# A minibinder for 4-hydroxythreonine-4-phosphate dehydrogenase

The starting design is a 65-residue minibinder that sets two helices, several loops and a strand against 4-hydroxythreonine-4-phosphate dehydrogenase from Candidatus Pelagibacteraceae. Structures and outcomes alike are computed, so a model, not an assay, settles each comparison.

Target sequence: MKNKIGFALINGPISKKHFLEKKFLGITEYLAHKTNTKNNEVMLIYNDKISVSPMTTHLPLKEVNKKIKTGMIVKKIKLINSFYKKYLNKKIKFAVCGLNPHCETVNKFSEEDKIIKPAIKILKRNKINVEGPLSADTLFMKKNIKKYDVFIGMYHDQVLGPIKALFGFNSINITLGLPFIRISPDHGPNNSMFGKNKSDPKSLIESLSFLKKIRAN

Starting binder: MTKAVKEILEKLKAVGFENDPDVQVFGSTPESIRKFREVMAPWGKGLDDDDDDQDGDWFIIRMRR

Structure prediction before any mutation:
């Protein structure tokens, strides 16, 4: 499918009645469907200090272990790495979280051993600077914040909770894996801040400033 | 021009995108919705729908290059 958007798209709130019909949970799914890139999308929550990316987004927790696969993790981390090289000219170090507490199993198949460690081995053979699996309970301690640039979680809240606790809503929500860069300015999780305004002005300015920076290169 | 569009244009100016030919803004008017749908690949159901069932000010900013 040809990409008619071009370089980038920023969207504020979107009417679900006009664009999303009954079959799409959100605009990210809609855009992936329309550009024939379904299941390749990568969420990257970006700021100048660190970024996070969950390998699964809007799944019930009980479905996460079924969805994570070695090939999917490799593909998504490669995409993030390429994004930083191409648009930010930055060599980055990834920290990859395990799924299970302390990266341990109890008498059963370990996603760390069967899925995550194999993905990390493949990424290292492709010369990507990656470490893991790391324990989720220490992932965002000060030493790790200084050591790593991008933190990879197996599920949404594993990494979005910590980054929002550390940096609030000053991060940019970037969607990779589309034929173009998509940014959603961060509005926060609550709908009660609604007066009739308007995206948060700072979040939109941050999104525009980011695009100006990467467009120049 | 709606209030939302005015605010978007102010933000574009503040960042340095004033009158940039590669930057396009779509608002919540029926004409804007139709134009954005044209930018997306062929849209099945809803492309010929001029339904103005809009729930407030929304926007899309497209940057061609």
């Amino acid at each position: 499918m040809k990409n008619k958007i071009g370089f980038a798209l920023i969207n504020g709130p979107i009417s679900k009645k006009h664009f999303l019909e009954k079959k799409f949970l959100g605009i990210t799914e809609y855009l992936a469907h329309k550009t024939n890139t379904k299941n390749n999308e990568v969420m990257l929550i970006y700021n100048d200090k660190i970024s996070v990316s969950p390998m699964t987004t809007h799944l019930p927790l009980k479905e996460v272990n079924k969805k994570i696969k070695t090939g999917m993790i490799v593909k998504k981390i490669k995409l993030i790495n390429s994004f930083y090289k191409k648009y930010l000219n930055k060599k980055i170090k990834f920290a990859v979280c395990g799924l299970n507490p302390h990266c341990e199993t109890v008498n059963k198949f370990s996603e760390e051993d069967k899925i995550i460690k194999p993905a990390i081995k493949i990424l290292k053979r492709n010369k990507i600077n990656v470490e893991g699996p790391l324990s989720a309970d220490t992932l965002f301690m000060k030493k790790n914040i200084k050591k790593y640039d991008v933190f990879i979680g197996m599920y949404h809240d594993q990494v979005l909770g910590p980054i929002k606790a550390l940096f609030g809503f000053n991060s940019i929500n970037i969607t990779l894996g589309l034929p173009f860069i998509r940014i959603s300015p961060d509005h926060g999780p609550n709908n009660s801040m609604f007066g009739k305004n308007k995206s948060d002005p700072k979040s939109l300015i941050e999104s525009l400033s980011f695009l100006k920076k990467i467009r120049a290169n | 021009m709606t209030k939302a569009v005015k605010e978007i244009l102010e933000k574009l100016k503040a960042v340095g995108f004033e009158n940039d030919p590669d930057v396009q803004v779509f608002g919540s008017t029926p004409e804007s919705i139709r134009k954005f749908r044209e930018v997306m690949a062929p849209w099945g159901k809803g492309l010929d729908d001029d339904d103005d069932d809009q729930d407030g000010d929304w926007f899309i900013i497209r940057m061609r290059r």

The binder's first helix rests on target Leu204, Ile205 and Leu208, and its second on target Ile5, Leu9, Phe19 and Leu31. Binder residues 59 to 64 form backbone hydrogen bonds along target Phe7 to Gly12.

Each mutant is compared with the parent sequence, the best design so far. Residues belong to the binder unless marked as the target's.

## The strand, its tail and their neighbours

Problem 1. Glu7, in the first helix, grazes target Asn197, and terminal Arg65 makes a backbone hydrogen bond to target Arg215. What follows from glutamate 7 to aspartate with arginine 65 to tryptophan?

Solution. Predicted affinity is about unchanged, and the parent stays. Trp65 lies against target Phe7, Tyr87, Leu211 and Ile214, but the binder shifts and the second helix loses contacts, which may offset the new packing.

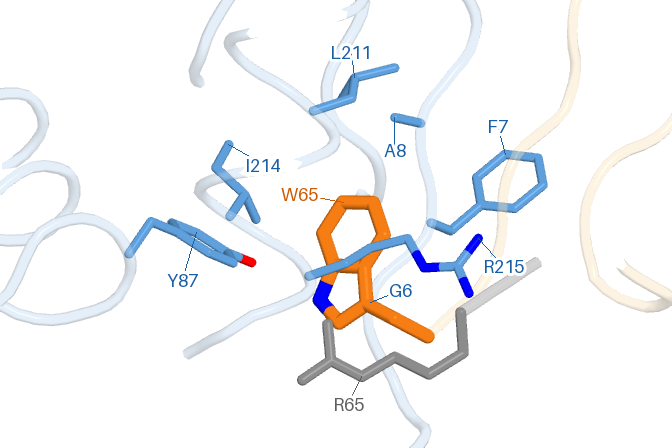
Arginine 65 to tryptophan near target Phe7, Tyr87 and Ile214, with the old side chain gray, the new orange and target residues blue. Here and below, any dashes link polar atoms that lie close in one sampled model; the description keeps to bonds found in a majority of the models.

Problem 2. In the loops, Trp43 touches target Lys34, and Phe59 meets target Asn11, Gly12, Ser199 and Leu204. How does tryptophan 43 to phenylalanine with phenylalanine 59 to tyrosine fare?

Solution. The mutant draws level in the prediction and is set aside. Phe43 adds target Lys4 and Thr35, while Tyr59 leaves target Ser199 and Leu204. These changes may balance.

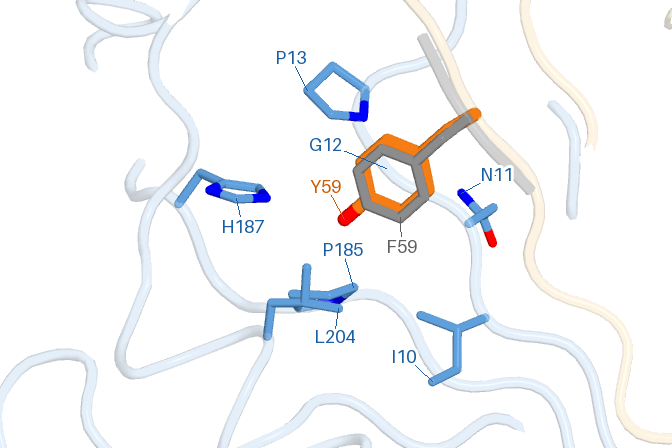
Phenylalanine 59 to tyrosine beside target Asn11, Gly12 and His187.

Problem 3. Glu7 skims target Asn197, and strand residue Arg62 hydrogen-bonds to the backbone of target Lys4 and Ile5. What about glutamate 7 to arginine with arginine 62 to tyrosine?

Solution. Performance in silico is similar, so the parent remains. Arg7 finds no lasting partner. In a shifted pose, Tyr62 bonds to the backbone of target Gly6 and touches target Leu9, perhaps trading one anchor for another.

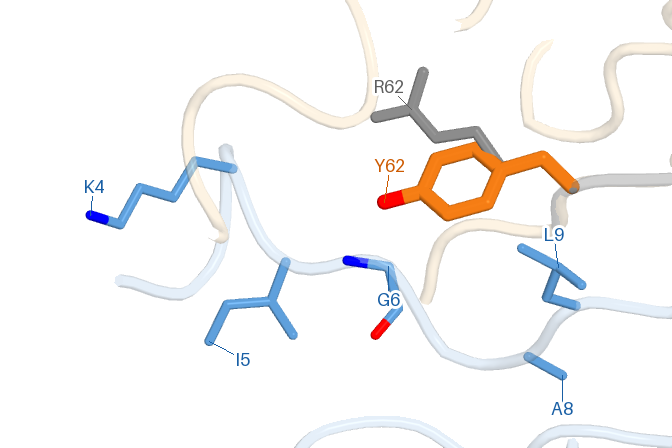
Arginine 62 to tyrosine near target Lys4, Ile5, Gly6 and Leu9.

Problem 4. Phe36, in the second helix, sits against target Ile5, Leu9 and Phe19, while Arg65 bonds to target Arg215. What do phenylalanine 36 to lysine and arginine 65 to asparagine do?

Solution. Predicted affinity falls, and the model cannot place the binder reliably. A charge among hydrophobic side chains is a plausible cause, though neither replacement is tested alone.

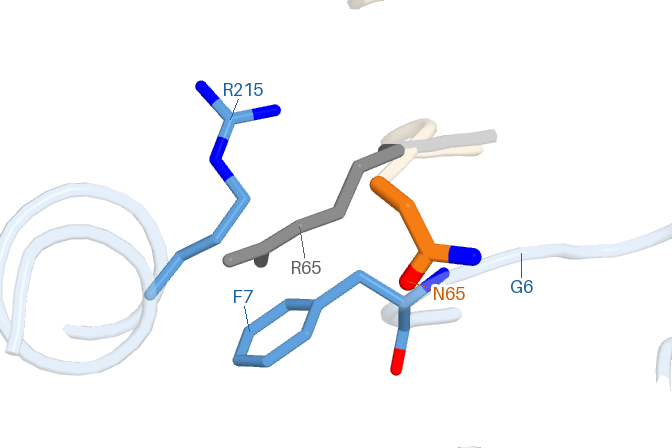
Arginine 65 to asparagine beside target Gly6, Phe7 and Arg215.

Problem 5. With Glu7 still skimming target Asn197 and Arg65 bonded to target Arg215, how does glutamate 7 to phenylalanine with arginine 65 to leucine compare?

Solution. It is a predicted gain, and both replacements enter the parent sequence. Binder Phe7 reaches target Phe194 and Leu204. Leu65 contacts target Phe7, Ala8 and Ile214 and pairs its backbone with target Gly6. The binder shifts, bringing Met40 and Trp43 onto target Phe7. Covering hydrophobic surface probably helps, but the two contributions cannot be separated.

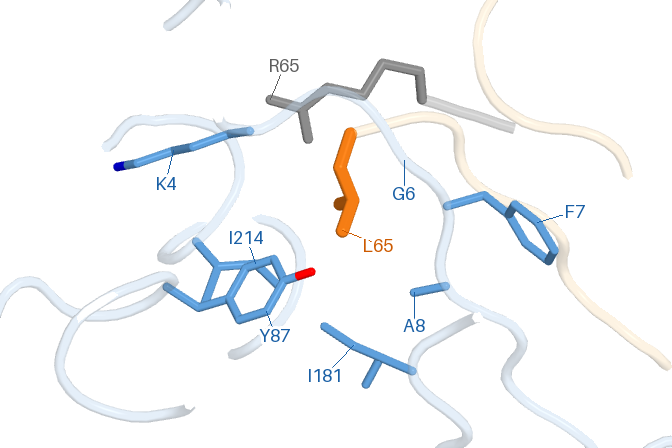
Arginine 65 to leucine near target Gly6, Phe7, Ala8 and Ile214.

## The loops and the second helix

Problem 6. Loop residue Gly44 has no stable contact, and Phe59 now touches target Asn11, Gly12, Pro13, Met193 and Leu204. What comes of glycine 44 to methionine with phenylalanine 59 to tyrosine?

Solution. The mutant outperforms in silico and becomes the parent. Met44 lies against target Tyr30 and Lys34, while Tyr59 hydrogen-bonds to target His187 and adds target Ile10 and Phe194. Tyrosine brings no net gain in mutant 2, so the benefit may depend on the shifted pose or on Met44.

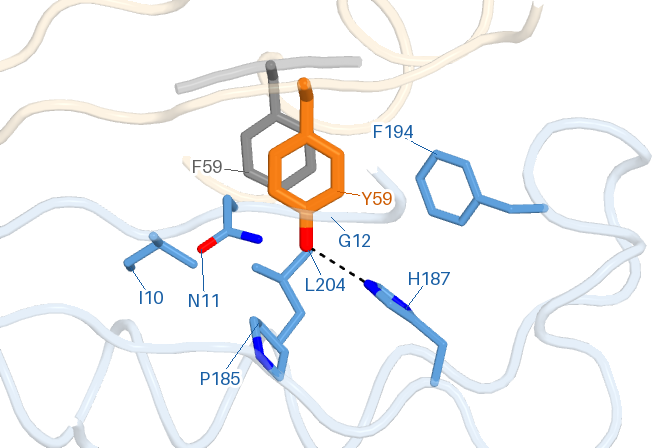
Phenylalanine 59 to tyrosine among target Ile10, His187, Phe194 and Leu204.

Problem 7. Met40, in the second helix, nestles against target Phe7, Leu9 and Phe180, and loop residue Asp51 brushes target His18. What is the effect of methionine 40 to isoleucine with aspartate 51 to tyrosine?

Solution. Predicted affinity falls sharply. Ile40 holds no steady contact, and Tyr51 stays at the margin. Isoleucine, branched near the backbone, may lack the reach of flexible methionine.

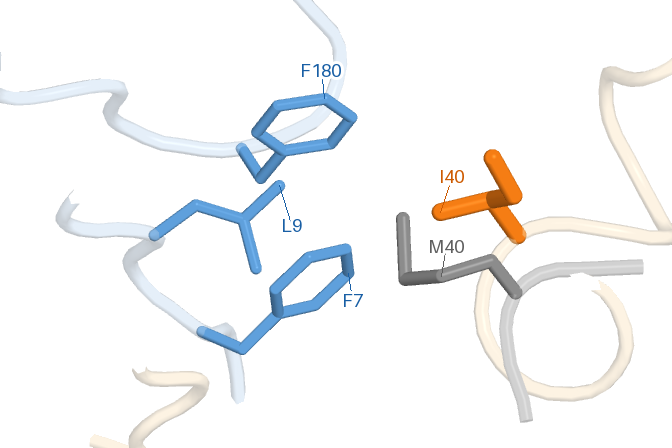
Methionine 40 to isoleucine beside target Phe7, Leu9 and Phe180.

Problem 8. Loop residue Phe17 covers target Leu208, Lys212 and Arg215, while Tyr59 bonds to target His187 amid target Ile10, Phe194 and Leu204. How do phenylalanine 17 to aspartate and tyrosine 59 to leucine fare?

Solution. By the model, this mutant is less likely to bind. Asp17 forms a salt bridge with target Lys212, but Leu59 keeps only its backbone bond to target Gly12. The charge pair apparently cannot repay the loss of the rings.

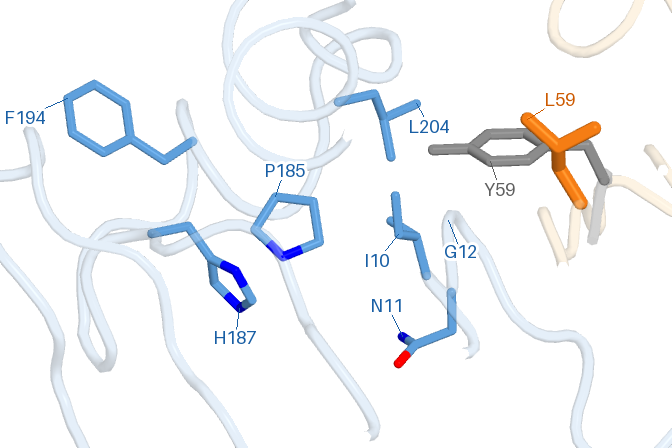
Tyrosine 59 to leucine near target Gly12, His187 and Phe194.

Problem 9. Met40 meets target Phe7, Leu9 and Phe180, and loop residue Trp58 leans on target Phe19. What happens with methionine 40 to valine and tryptophan 58 to isoleucine?

Solution. The predicted loss is large, and no dependable binding arrangement emerges. Shrinking both side chains may leave too little hydrophobic contact to seat the binder.

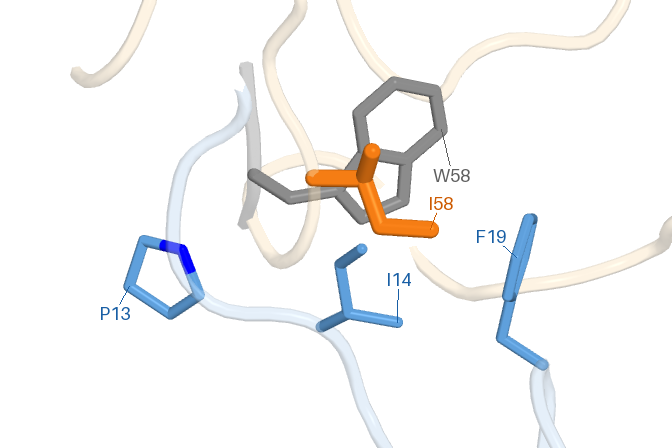
Tryptophan 58 to isoleucine beside target Pro13, Ile14 and Phe19.

Problem 10. Loop residue Asp57 grazes target Phe194, and strand residue Arg64 lightly meets target Gly6, Phe7 and Arg215. What about aspartate 57 to proline with arginine 64 to lysine?

Solution. The pair comes out behind in the prediction. Pro57 brushes target Pro13, Lys64 keeps the same faint contacts, and Tyr59 loses target Ile10. These small changes do not clearly explain the result.

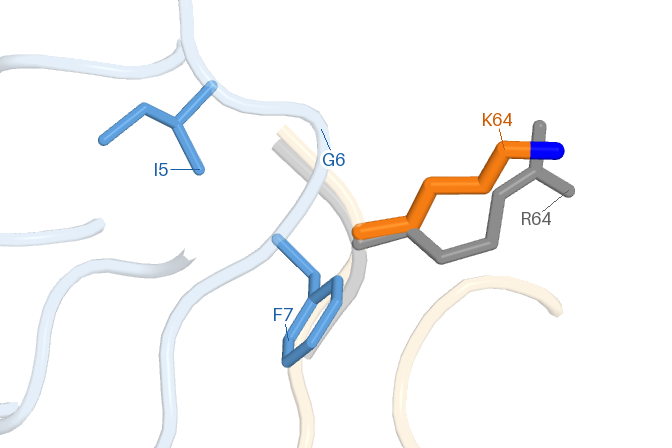
Arginine 64 to lysine near target Ile5, Gly6 and Phe7.

Problem 11. Trp58 rests on target Phe19. What does tryptophan 58 to leucine do alone?

Solution. Predicted affinity falls. Leu58 touches target Ile14 instead, which suggests that a smaller aliphatic group covers this patch less well than a broad ring.

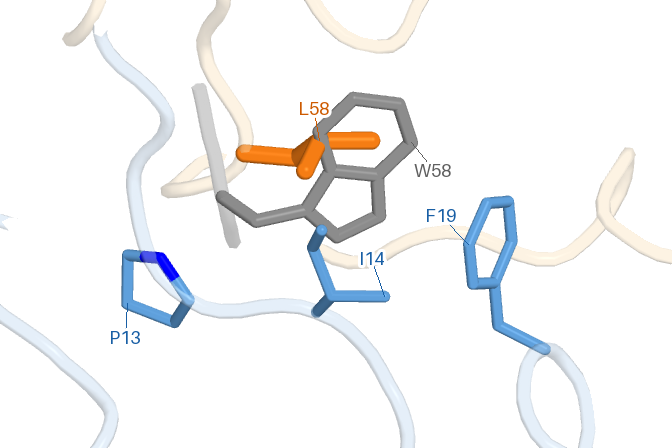
Tryptophan 58 to leucine beside target Pro13, Ile14 and Phe19.

## Along the target's strand

Problem 12. Trp58 contacts target Phe19, while Leu65 sits among target Gly6, Phe7, Tyr87 and Ile214. How does tryptophan 58 to phenylalanine with leucine 65 to glutamine compare?

Solution. It underperforms by a wide margin in silico. Phe58 moves to target Gly12 and Pro13, and Gln65 only skims target Lys4 and Phe7, losing the backbone bond to target Gly6. A polar amide probably suits this hydrophobic site poorly, though losing tryptophan may also contribute.

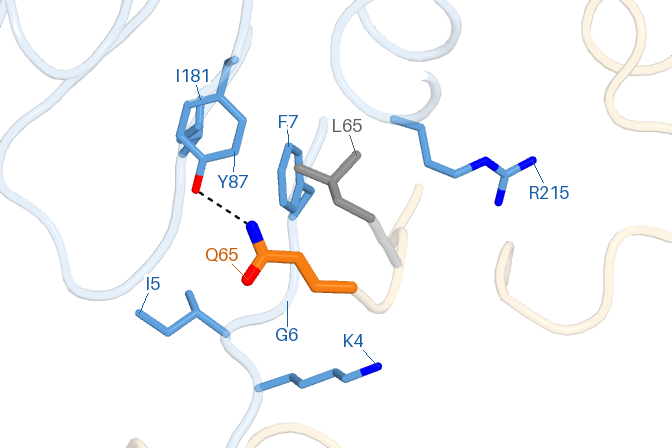
Leucine 65 to glutamine near target Lys4, Gly6, Phe7 and Tyr87.

Problem 13. Arg37, in the second helix, has no regular partner, and Leu65 lies against target Phe7, Tyr87 and Ile214. What follows from arginine 37 to serine with leucine 65 to glutamate?

Solution. Binding is much less likely, by the model. Ser37 also lacks a partner, Glu65 hardly reaches the target, and the binder shifts, taking Met40 off target Phe7 and Leu9. The charged tail is the likelier cause, although Arg37 could matter within the binder.

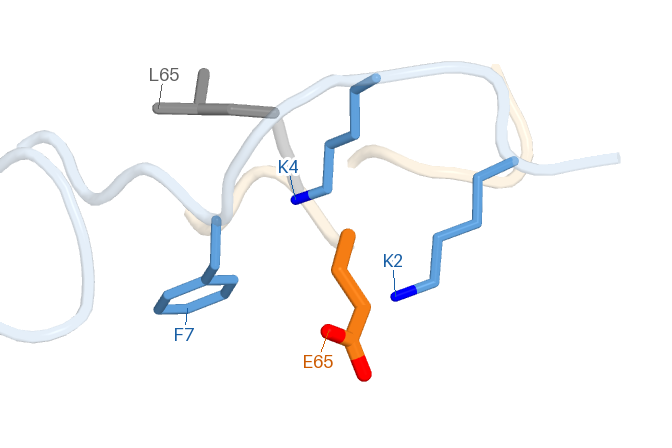
Leucine 65 to glutamate near target Lys2, Lys4 and Phe7, with the old binder overlaid on the new pose.

Problem 14. Strand residues Ile61 and Met63 pair their backbones with target Ile10 and Ala8, and pack against target Ile10 and Leu211, respectively. What do isoleucine 61 to asparagine and methionine 63 to leucine do?

Solution. Predicted affinity drops steeply, leaving the binder's placement uncertain. Asparagine favors strands less than isoleucine and may disturb the pairing, but Leu63 could share the blame.

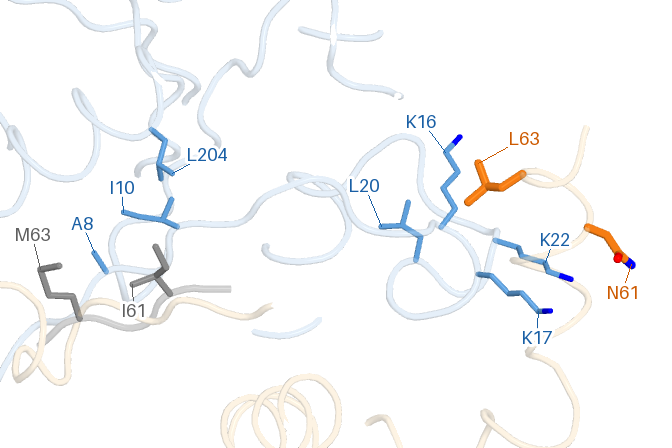
Isoleucine 61 to asparagine and methionine 63 to leucine, overlaid on the parent's pose, with target Ala8, Ile10 and Leu204.

Problem 15. Met40 touches target Phe7, Leu9 and Phe180, and Trp43 meets target Phe7 and Pro179. What comes of methionine 40 to tryptophan with tryptophan 43 to leucine?

Solution. The mutant lands far behind in the prediction. Trp40 keeps methionine's partners, but Leu43 moves to target Tyr30, Lys34 and Thr35, while Met44 and Lys45 lose contacts with target Lys34. Extra bulk at 40 or the missing ring at 43 may displace the loop.

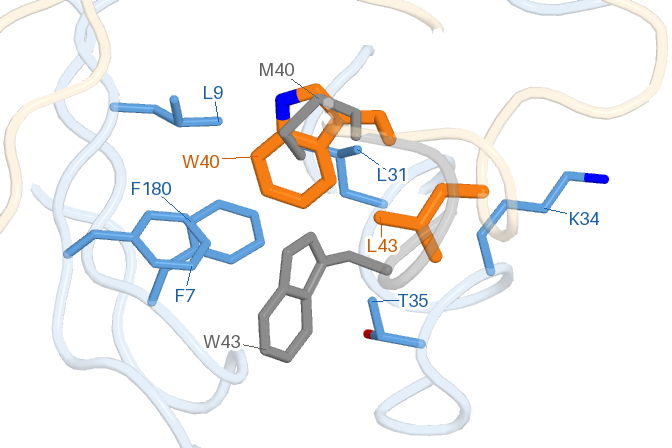
Methionine 40 to tryptophan and tryptophan 43 to leucine near target Phe7, Lys34 and Phe180, with the old binder overlaid on the new pose.

## The acidic loop and the first helix

Problem 16. Asp52, within a run of aspartates, brushes target His18. What is the effect of aspartate 52 to phenylalanine?

Solution. Predicted affinity rises, and the replacement is kept. Phe52 only grazes target Phe19 and Tyr30, but Asp51 now hydrogen-bonds to target Tyr30 and Met44 reaches target Phe180. The benefit may be indirect, through a rearranged loop.

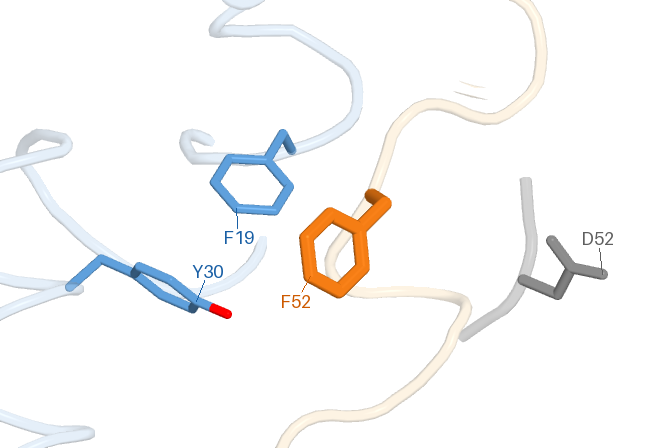
Aspartate 52 to phenylalanine near target Phe19 and Tyr30, with the old binder overlaid on the new pose.

Problem 17. Ile8 and Lys11, in the first helix, both rest on target Leu204. How does isoleucine 8 to alanine with lysine 11 to alanine fare?

Solution. It comes out ahead in the prediction, and both replacements are kept. Ala11 retains target Leu204, Ala8 scarcely reaches it, and binder Phe7 gains target Ser199, Asp200 and Leu204. Small, helix-favoring alanines may let the ring settle closer.

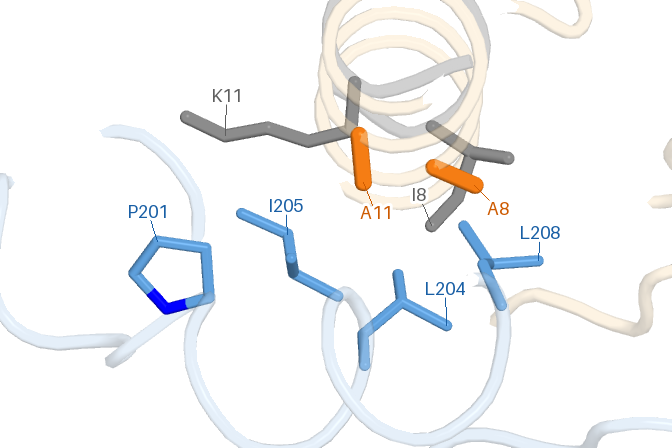
Isoleucine 8 to alanine and lysine 11 to alanine beside target Pro201, Leu204, Ile205 and Leu208.

## The whole interface

Mutant 17 is the best design overall, far ahead of the start in the prediction and with a confidently modelled interface. It carries Phe7, Ala8, Ala11, Met44, Phe52, Tyr59 and Leu65.

Final binder: MTKAVKFALEALKAVGFENDPDVQVFGSTPESIRKFREVMAPWMKGLDDDDFDQDGDWYIIRMRL

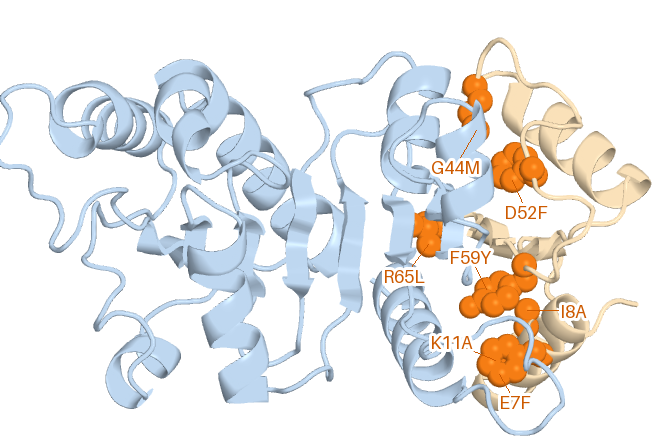
The final complex, with the target pale blue, the binder pale orange and side chains that differ from the start as orange spheres.

The predictions favor backbone pairing from binder positions 59, 61, 63 and 65 to target Gly12, Ile10, Ala8 and Gly6, flanked by hydrophobic packing. At one end, Leu65 covers target Phe7, Tyr87 and Ile214. At the other, Tyr59 bonds to target His187, and binder Phe7 meets target Phe194 and Leu204, with small residues at 8 and 11.

They also favor flexible methionines at 40 and 44 and aromatic rings at 17, 36, 43, 52 and 58. Only the preferences at 52 and 58 rest on single replacements, and the others are inferred from pairs. By the model, it is best to avoid polar or charged side chains at 36, 61 and 65, branched or bulky ones at 40, and smaller ones at 58 and 59.